# Fitting a helical minibinder to a release factor domain

The starting design is a 90-residue minibinder that rests its second and third helices against a helical surface of the target, a peptide chain release factor domain-containing protein from Gammaproteobacteria.

Target sequence: MKPSIVAKLEALQERHEEVQALLGDAGVIADQDRFRALSREYAQLTDVSRCFLAWRQVQDDLATAEMMLDDPEMREMAQEEIKEARGRLSELEQQLQILLLPKDPDDERDCFLEVRAGTGGDEAALFAGDLFRMYSRRAAGASRS

Starting binder sequence: SSERLRRLLEEFREIMEELMEEFRRALEEAGAGDPARKKEIFIEFIIEAAHALDRFIAENDATAEEAEELDDEAVEAMLEAAREWLEAIR

In silico complex, binder last:
């Protein structure tokens, strides 16, 4: 899987943890519109996170099996595990591609899962935060108008 | 029509009530002194309610207006669960 997609999935996983913390915040719970948006985002991020964690585990299994190819006693078992792991990676990567697609063509209201590039800033964390803030304000304005 | 919307809301409320009962039972079974498990139970309810909403919208071919009303029902159930979860970890 391409490094740029892995980086996006890692950012989504960080967002998943952030949204989980926000859902337990009394101020968020009191704001029904905000709670609704975060609950929807969390459900979608959970599906992606589960699939990405499974993909990571299979990647680790594959790396381990590849290291065992140099041991004649382990080689046949390693070759079998490599074949199985590659098949599972292909399935998980296909599933991740589906999960990363927007569900609604009119997603401008809830585009929390696709952080847009193109906002200024050199720092990844600050950059991601600025994009989210910008996009969320824009989506809220469109929905409420 | 408004009669169809009322029927959809009634059916969906039954689904949310079933999920809420499972949530309440799980909270009670988790027992005192396990707030991390209770948070997991609450988060699981959020996920299940959102998925049930999506399935119900698809199964009934709900219009955009109907889907918004059903979404409001799911959010109200999620907010009720949040209040009960916060009470359970107090």
């Amino acid at each position: 899987m391409k490094p740029s997609i892995v980086a996006k999935l890692e950012a989504l996983q960080e967002r998943h943890e952030e949204v989980q913390a926000l859902l337990g915040d009394a101020g968020v719970i009191a704001d029904q519109d905000r709670f609704r948006a975060l609950s929807r985002e969390y459900a979608q991020l959970t599906d992606v996170s589960r699939c990405f964690l499974a993909w990571r585990q299979v990647q680790d299994d594959l790396a381990t099996a590849e290291m065992m190819l140099d041991d004649p006693e382990m080689r046949e078992m390693a070759q079998e595990e490599i074949k199985e792991a590659r098949g599972r990676l292909s399935e998980l990567e296909q599933q991740l591609q589906i999960l990363l697609l927007p569900k609604d063509p009119d997603d401008e209201r809830d585009c929390f899962l696709e952080v847009r590039a193109g906002t200024g800033g050199d720092e990844a964390a600050l950059f991601a935060g600025d994009l989210f803030r910008m996009y969320s304000r824009r989506a809220a304005g469109a929905s409420r108008s | 029509s408004s009669e169809r919307l009322r029927r959809l809301l009634e059916e969906f409320r039954e689904i949310m009530e079933e999920l809420m009962e499972e949530f309440r039972r799980a909270l009670e079974e988790a027992g005192a002194g396990d707030p991390a498990r209770k948070k997991e139970i609450f988060i699981e309810f959020i996920i299940e309610a959102a998925h049930a909403l999506d399935r119900f919208i698809a199964e009934n071919d709900a219009t955009a207006e109907e889907a918004e009303e059903l979404d409001d029902e799911a959010v109200e159930a999620m907010l009720e669960a949040a209040r009960e979860w916060l009470e359970a970890i107090r």

From helix 2, the binder's Phe42, Ile43, Ile46 and Ile47 cover a patch that includes the target's Leu23, Phe35 and Tyr42. Helix 3 lies across the target's Ile29, Phe35 and Arg36. All structures and binding effects described here are computed, not measured. Each mutant is made from the running best, initially the starting design, and compared with it.

## The surface from target Phe35 to Thr46

How does Ile46→Tyr, at a helix 2 residue lying against target Phe35 and Ser39, compare with the starting design? It is predicted to perform far worse. No reliable binding arrangement emerges, perhaps because a tyrosine ring is too large for the space that isoleucine fills.

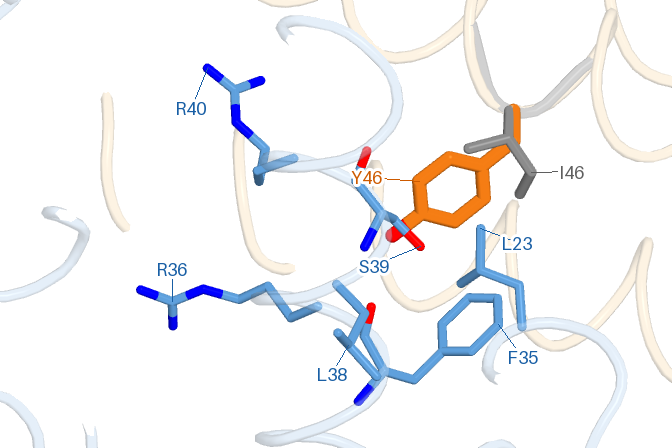
Ile46→Tyr is laid onto the earlier pose near target Phe35 and Ser39, with the old side chain gray, the new one orange and target residues blue. In every panel, a dashed line is a polar contact in that particular model; some don't hold up in repeat predictions, and the text doesn't count them.

Is Val75→Trp tolerated where the helix 3 valine meets target Arg36? No, predicted affinity drops sharply, and the binder cannot be placed with confidence. Tryptophan's double ring probably holds apart helices that a compact valine lets approach.

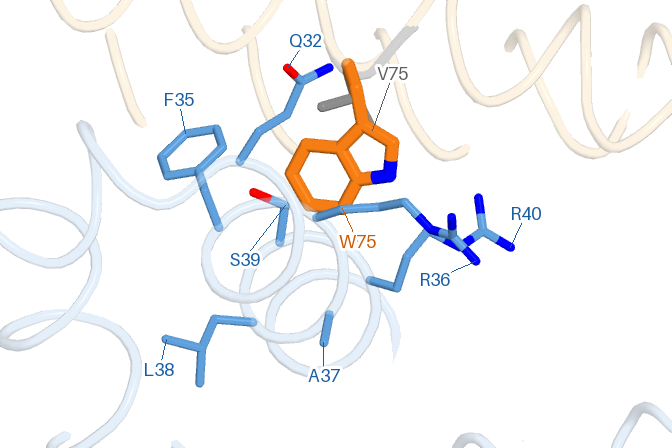
Val75→Trp is overlaid on the earlier pose beside target Gln32, Phe35 and Arg36.

Is binding preserved, improved or reduced by Phe42→Leu, which replaces a helix 2 ring touching target Phe35? Predicted binding is reduced. The mutant's placement is uncertain, and although leucine is hydrophobic, it may lack the reach and flat face of the ring.

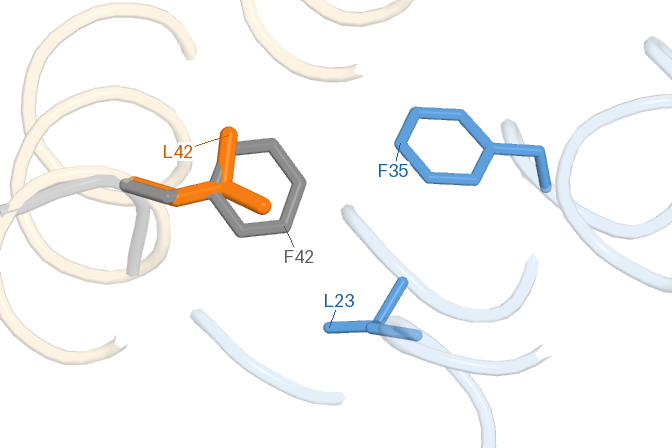
Phe42→Leu is set on the earlier pose next to target Leu23 and Phe35.

Is Ile47→Met, where helix 2 meets target Tyr42 and Thr46, better, worse or the same for binding? It is predicted to be worse, with no dependable pose. A long, flexible methionine may fit this spot less neatly than a short, branched side chain.

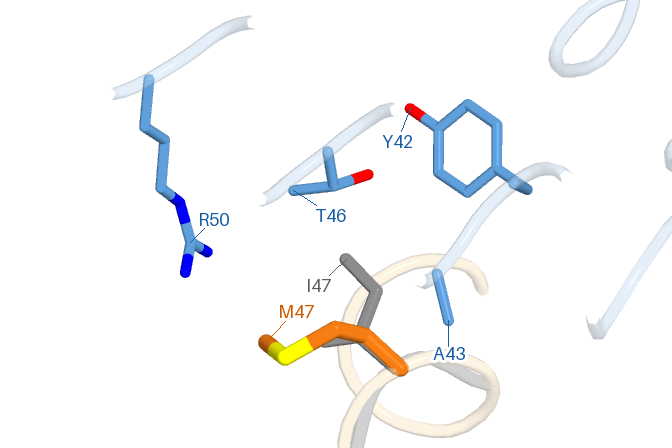
Ile47→Met appears on the earlier pose with target Tyr42, Ala43 and Thr46.

What happens to predicted affinity when Phe42→Asp puts an acid in place of the ring beside target Phe35? It falls steeply, and no convincing complex forms. Aspartate likely both gives up the ring's packing and brings a charge into oily surroundings, where shedding water is costly.

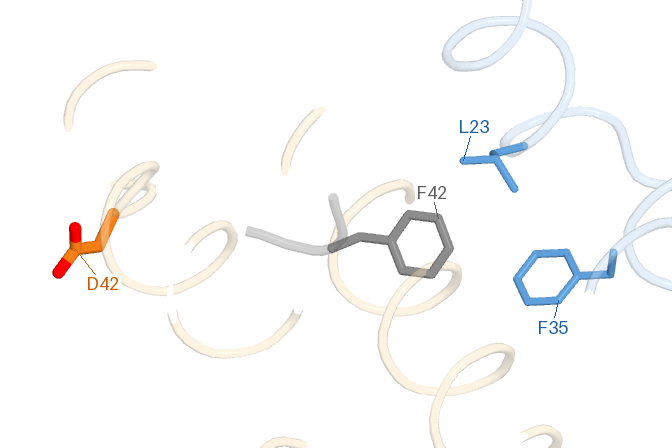
Phe42→Asp is laid onto the earlier pose by target Leu23 and Phe35.

How does Ile47→Val fare, trimming one carbon from the side chain against target Tyr42 and Thr46? It is predicted to outperform the starting design and becomes the running best. Valine keeps both contacts as the binder shifts, suggesting that a smaller branched residue lets the helices settle together more comfortably.

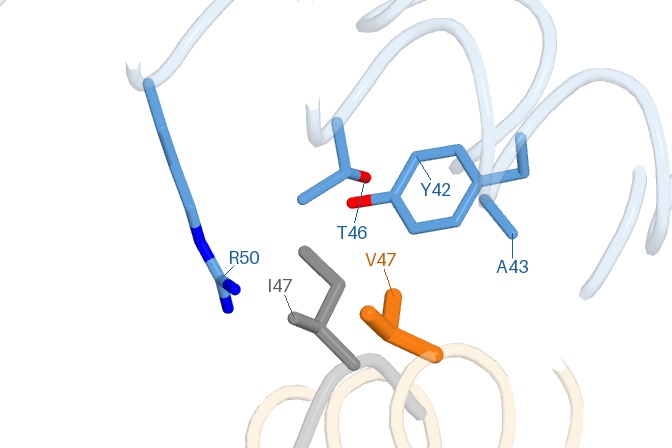
Ile47→Val is shown among target Tyr42, Ala43, Thr46 and Arg50.

## The patch around target Leu23 and Ile29

Can Ala82→Phe, at a helix 3 contact with target Ile29, be made without losing affinity? No, the predicted loss is large. The binder has no clear seat on the target, plausibly because a gap suited to a methyl group cannot take a ring.

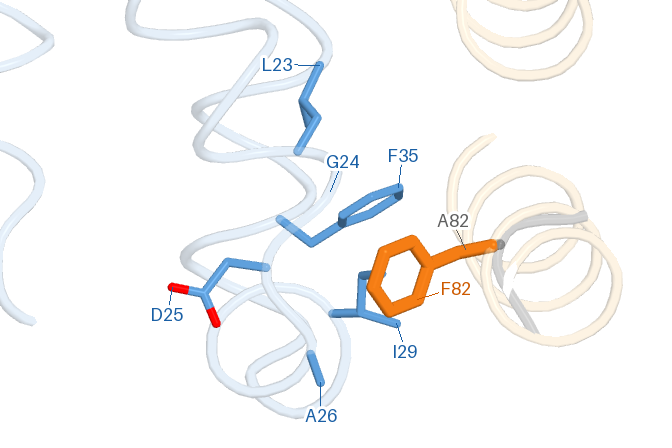
Ala82→Phe is overlaid on the earlier pose near target Leu23, Ile29 and Phe35.

Does Leu79→Lys preserve, improve or reduce binding, given that this helix 3 leucine nestles among target Ile29, Gln32 and Phe35? It greatly reduces predicted binding and leaves the pose in doubt. The likely cost is burying a positive charge against a mostly nonpolar surface.

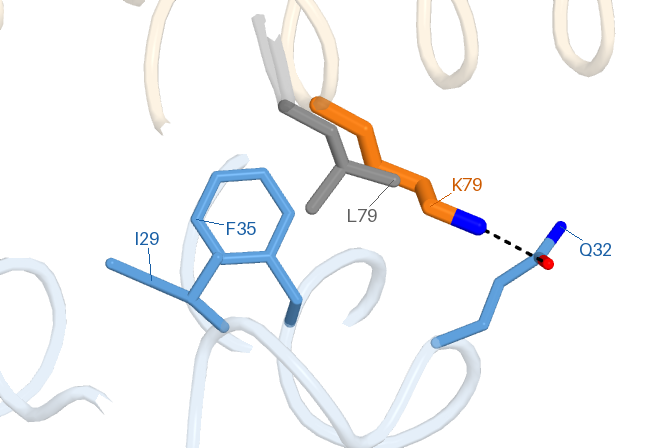
Leu79→Lys is shown with target Ile29, Gln32 and Phe35.

Is Phe42→Tyr, which adds a hydroxyl to the ring touching target Phe35, better, worse or the same as the running best? It is predicted to be far better, and is carried forward with Val47. In a shifted pose, the binder's Tyr42 lies against target Leu23 and hydrogen-bonds to its backbone. Tyrosine seems to pair aromatic packing with a well-placed hydrogen bond donor, a combination that phenylalanine, leucine and aspartate lack.

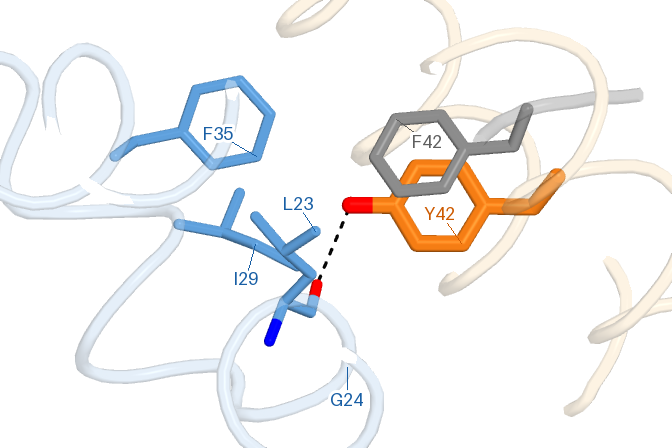
Phe42→Tyr is seen beside target Leu23, Gly24, Ile29 and Phe35.

## Along binder helix 3

How does predicted affinity respond to Ala64→Leu, at an alanine with no lasting target contact? It falls a long way, and no trustworthy pose remains. The interface contacts do not explain this result.

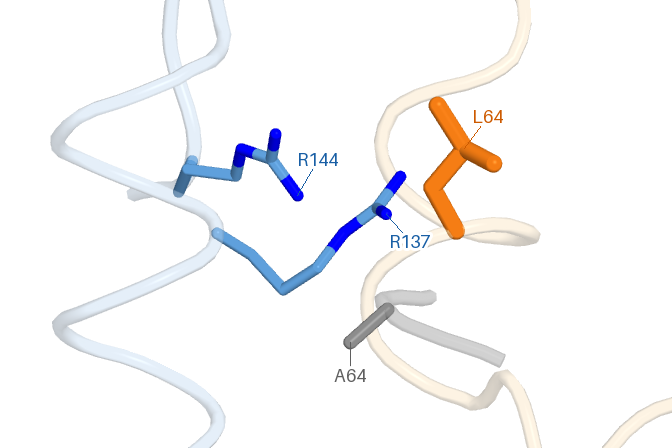
Ala64→Leu is placed on the earlier pose with target Arg137 and Arg144.

How does Leu86→Val, shortening a side chain that reaches target Ala26 and Ile29, compare with the running best? It is predicted to roughly match it, and Leu86 stays. The binder moves and valine only grazes target Ile29, so close packing at this edge may contribute little.

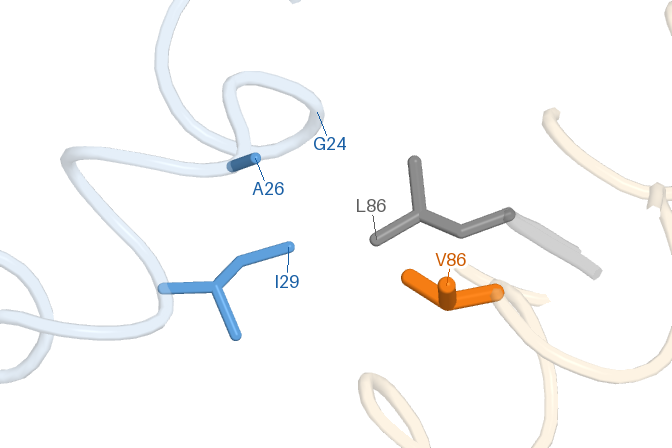
Leu86→Val is drawn near target Gly24, Ala26 and Ile29.

Is Glu68→Tyr tolerated at a glutamate that has no consistent partner on the target? Yes, predicted affinity is about unchanged, and the swap is not kept. In an altered pose, the tyrosine meets target Phe127 and Leu131, while binder Ile57 reaches target Tyr135. These contacts outside the main patch apparently bring no net benefit.

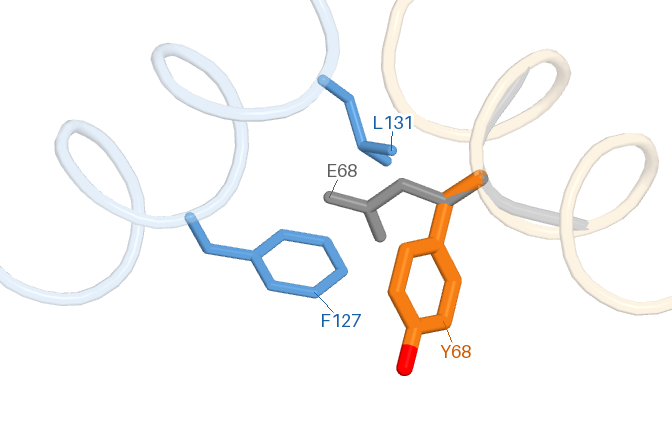
Glu68→Tyr is shown by target Phe127 and Leu131, with the old binder laid onto the new pose.

Is binding preserved, improved or reduced when Asp71→Ser removes an acid that forms a salt bridge with target Arg36? Predicted binding is preserved, and Asp71 remains in the running best. Serine hydrogen-bonds to target Arg40 as the binder repositions. Target Tyr42 trades binder Ile43 and Val47 for Ile46 and Ala50, the last also touching target Thr46, and binder Asp72 loses its bridge to target Arg36. The gains and losses may cancel.

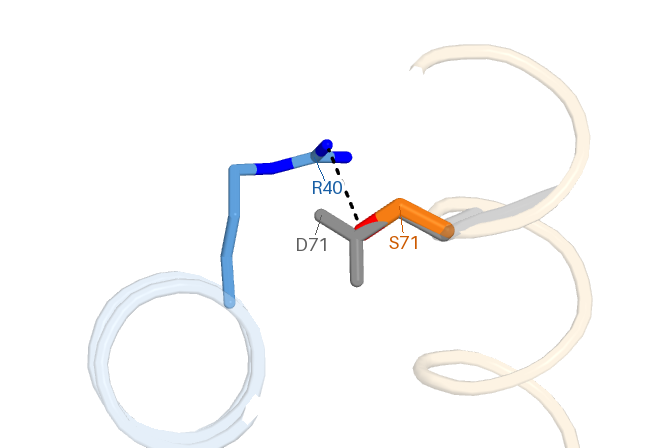
Asp71→Ser appears beside target Arg40, with the old binder overlaid on the new pose.

## Across the target face, from Gln20 to Ala43

Is Ile43→Leu better, worse or the same where helix 2 presses on target Gln20, Leu23 and Tyr42? It is predicted to be better, and joins Val47 and Tyr42 in the running best. Leucine keeps the same partners, while the pose adjusts and binder Ile46 and Ala82 gain contact with target Phe35. Moving the branch point away from the backbone probably helps the surrounding residues pack.

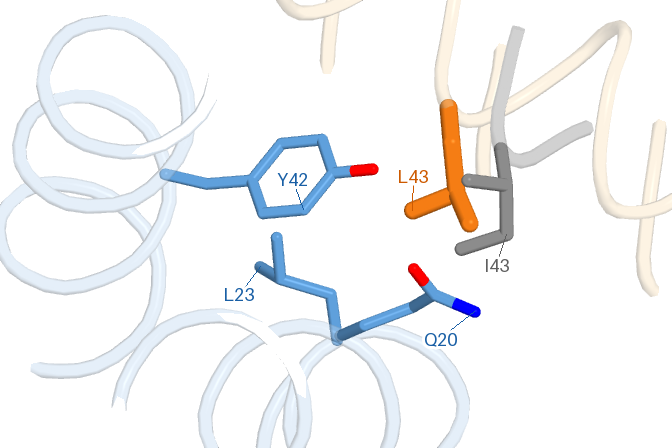
Ile43→Leu is shown against target Gln20, Leu23 and Tyr42.

What does Asp71→Glu do to predicted affinity, now that this helix 3 aspartate pairs with both target Arg36 and Arg40? It holds steady, so aspartate is retained. Glutamate makes the same salt bridges from a shifted pose, presumably because the flexible arginines accommodate either length.

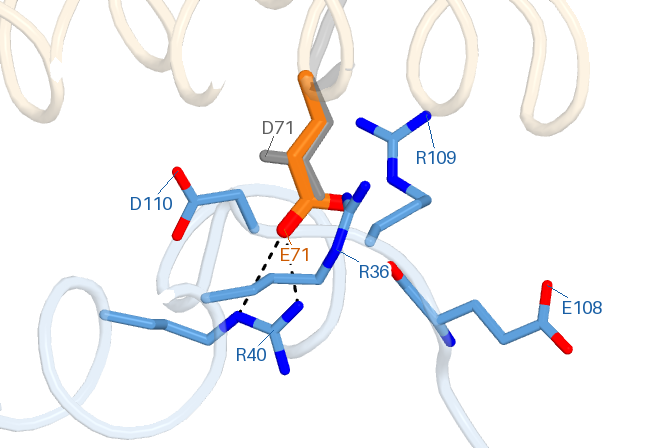
Asp71→Glu is drawn with target Arg36 and Arg40, the old binder laid onto the new pose.

How does Ala50→Tyr fare at a helix 2 residue that just brushes target Ala43? It is predicted to be about level with the running best and is not adopted. The binder shifts, and tyrosine lies along target Ser39, Arg40 and Ala43, hydrogen-bonding to that serine, which binder Met78 also now touches. Stripping water from this fairly polar surface may offset the added contact.

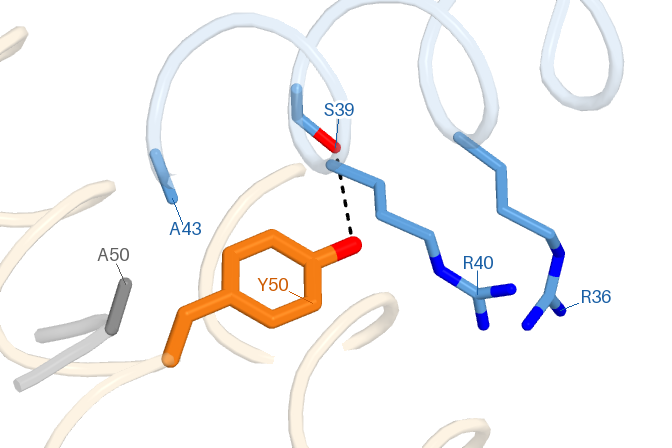
Ala50→Tyr is seen among target Arg36, Ser39, Arg40 and Ala43.

Is Trp85→Met tolerated where the helix 3 tryptophan covers target Gly24? Yes, predicted affinity is essentially unchanged, and Trp85 stays. The pose moves and methionine finds no steady partner, which suggests that this rim contact is dispensable.

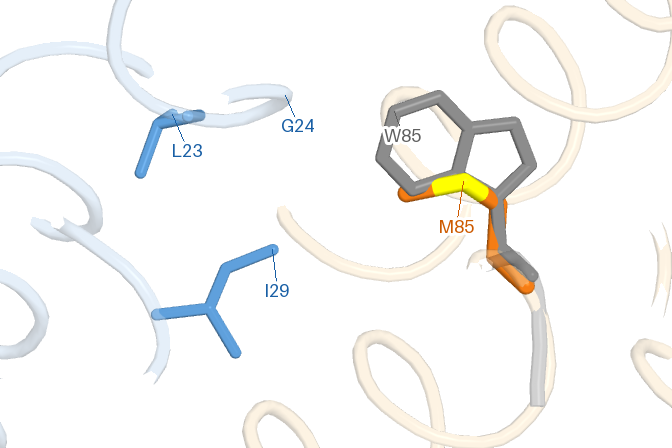
Trp85→Met is shown near target Leu23, Gly24 and Ile29.

## The whole interface

The best design overall carries Phe42→Tyr + Ile43→Leu + Ile47→Val. It is predicted to bind far better than the start, with a confidently modelled interface.

Final binder sequence: SSERLRRLLEEFREIMEELMEEFRRALEEAGAGDPARKKEIYLEFIVEAAHALDRFIAENDATAEEAEELDDEAVEAMLEAAREWLEAIR

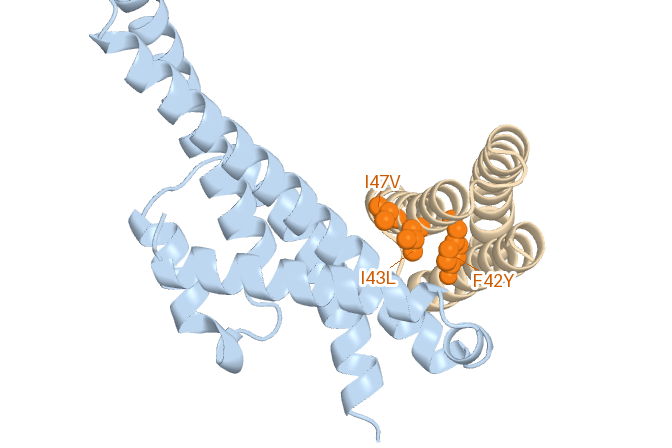
The final complex has the target in pale blue and the binder in pale orange, with side chains changed from the start as orange spheres.

What does this target want from a binder? The predictions favor close hydrophobic packing over its Leu23, Ile29, Phe35 and Tyr42. On binder helix 2, that means tyrosine at 42 to reach the target's Leu23 backbone, leucine at 43, isoleucine at 46 and a small, branched valine at 47. On helix 3, they favor keeping compact Val75, nonpolar Leu79 and tiny Ala82.

Binder Asp71 and Asp72 complement the target's nearby arginines, though 71 also accepts serine or glutamate. Binder positions 50, 68, 85 and 86 each tolerate the swap tried, without predicted gain. The changes to avoid in the binder are large rings at 46, 75 or 82, aspartate or leucine at 42, lysine at 79, methionine at 47 and leucine at 64.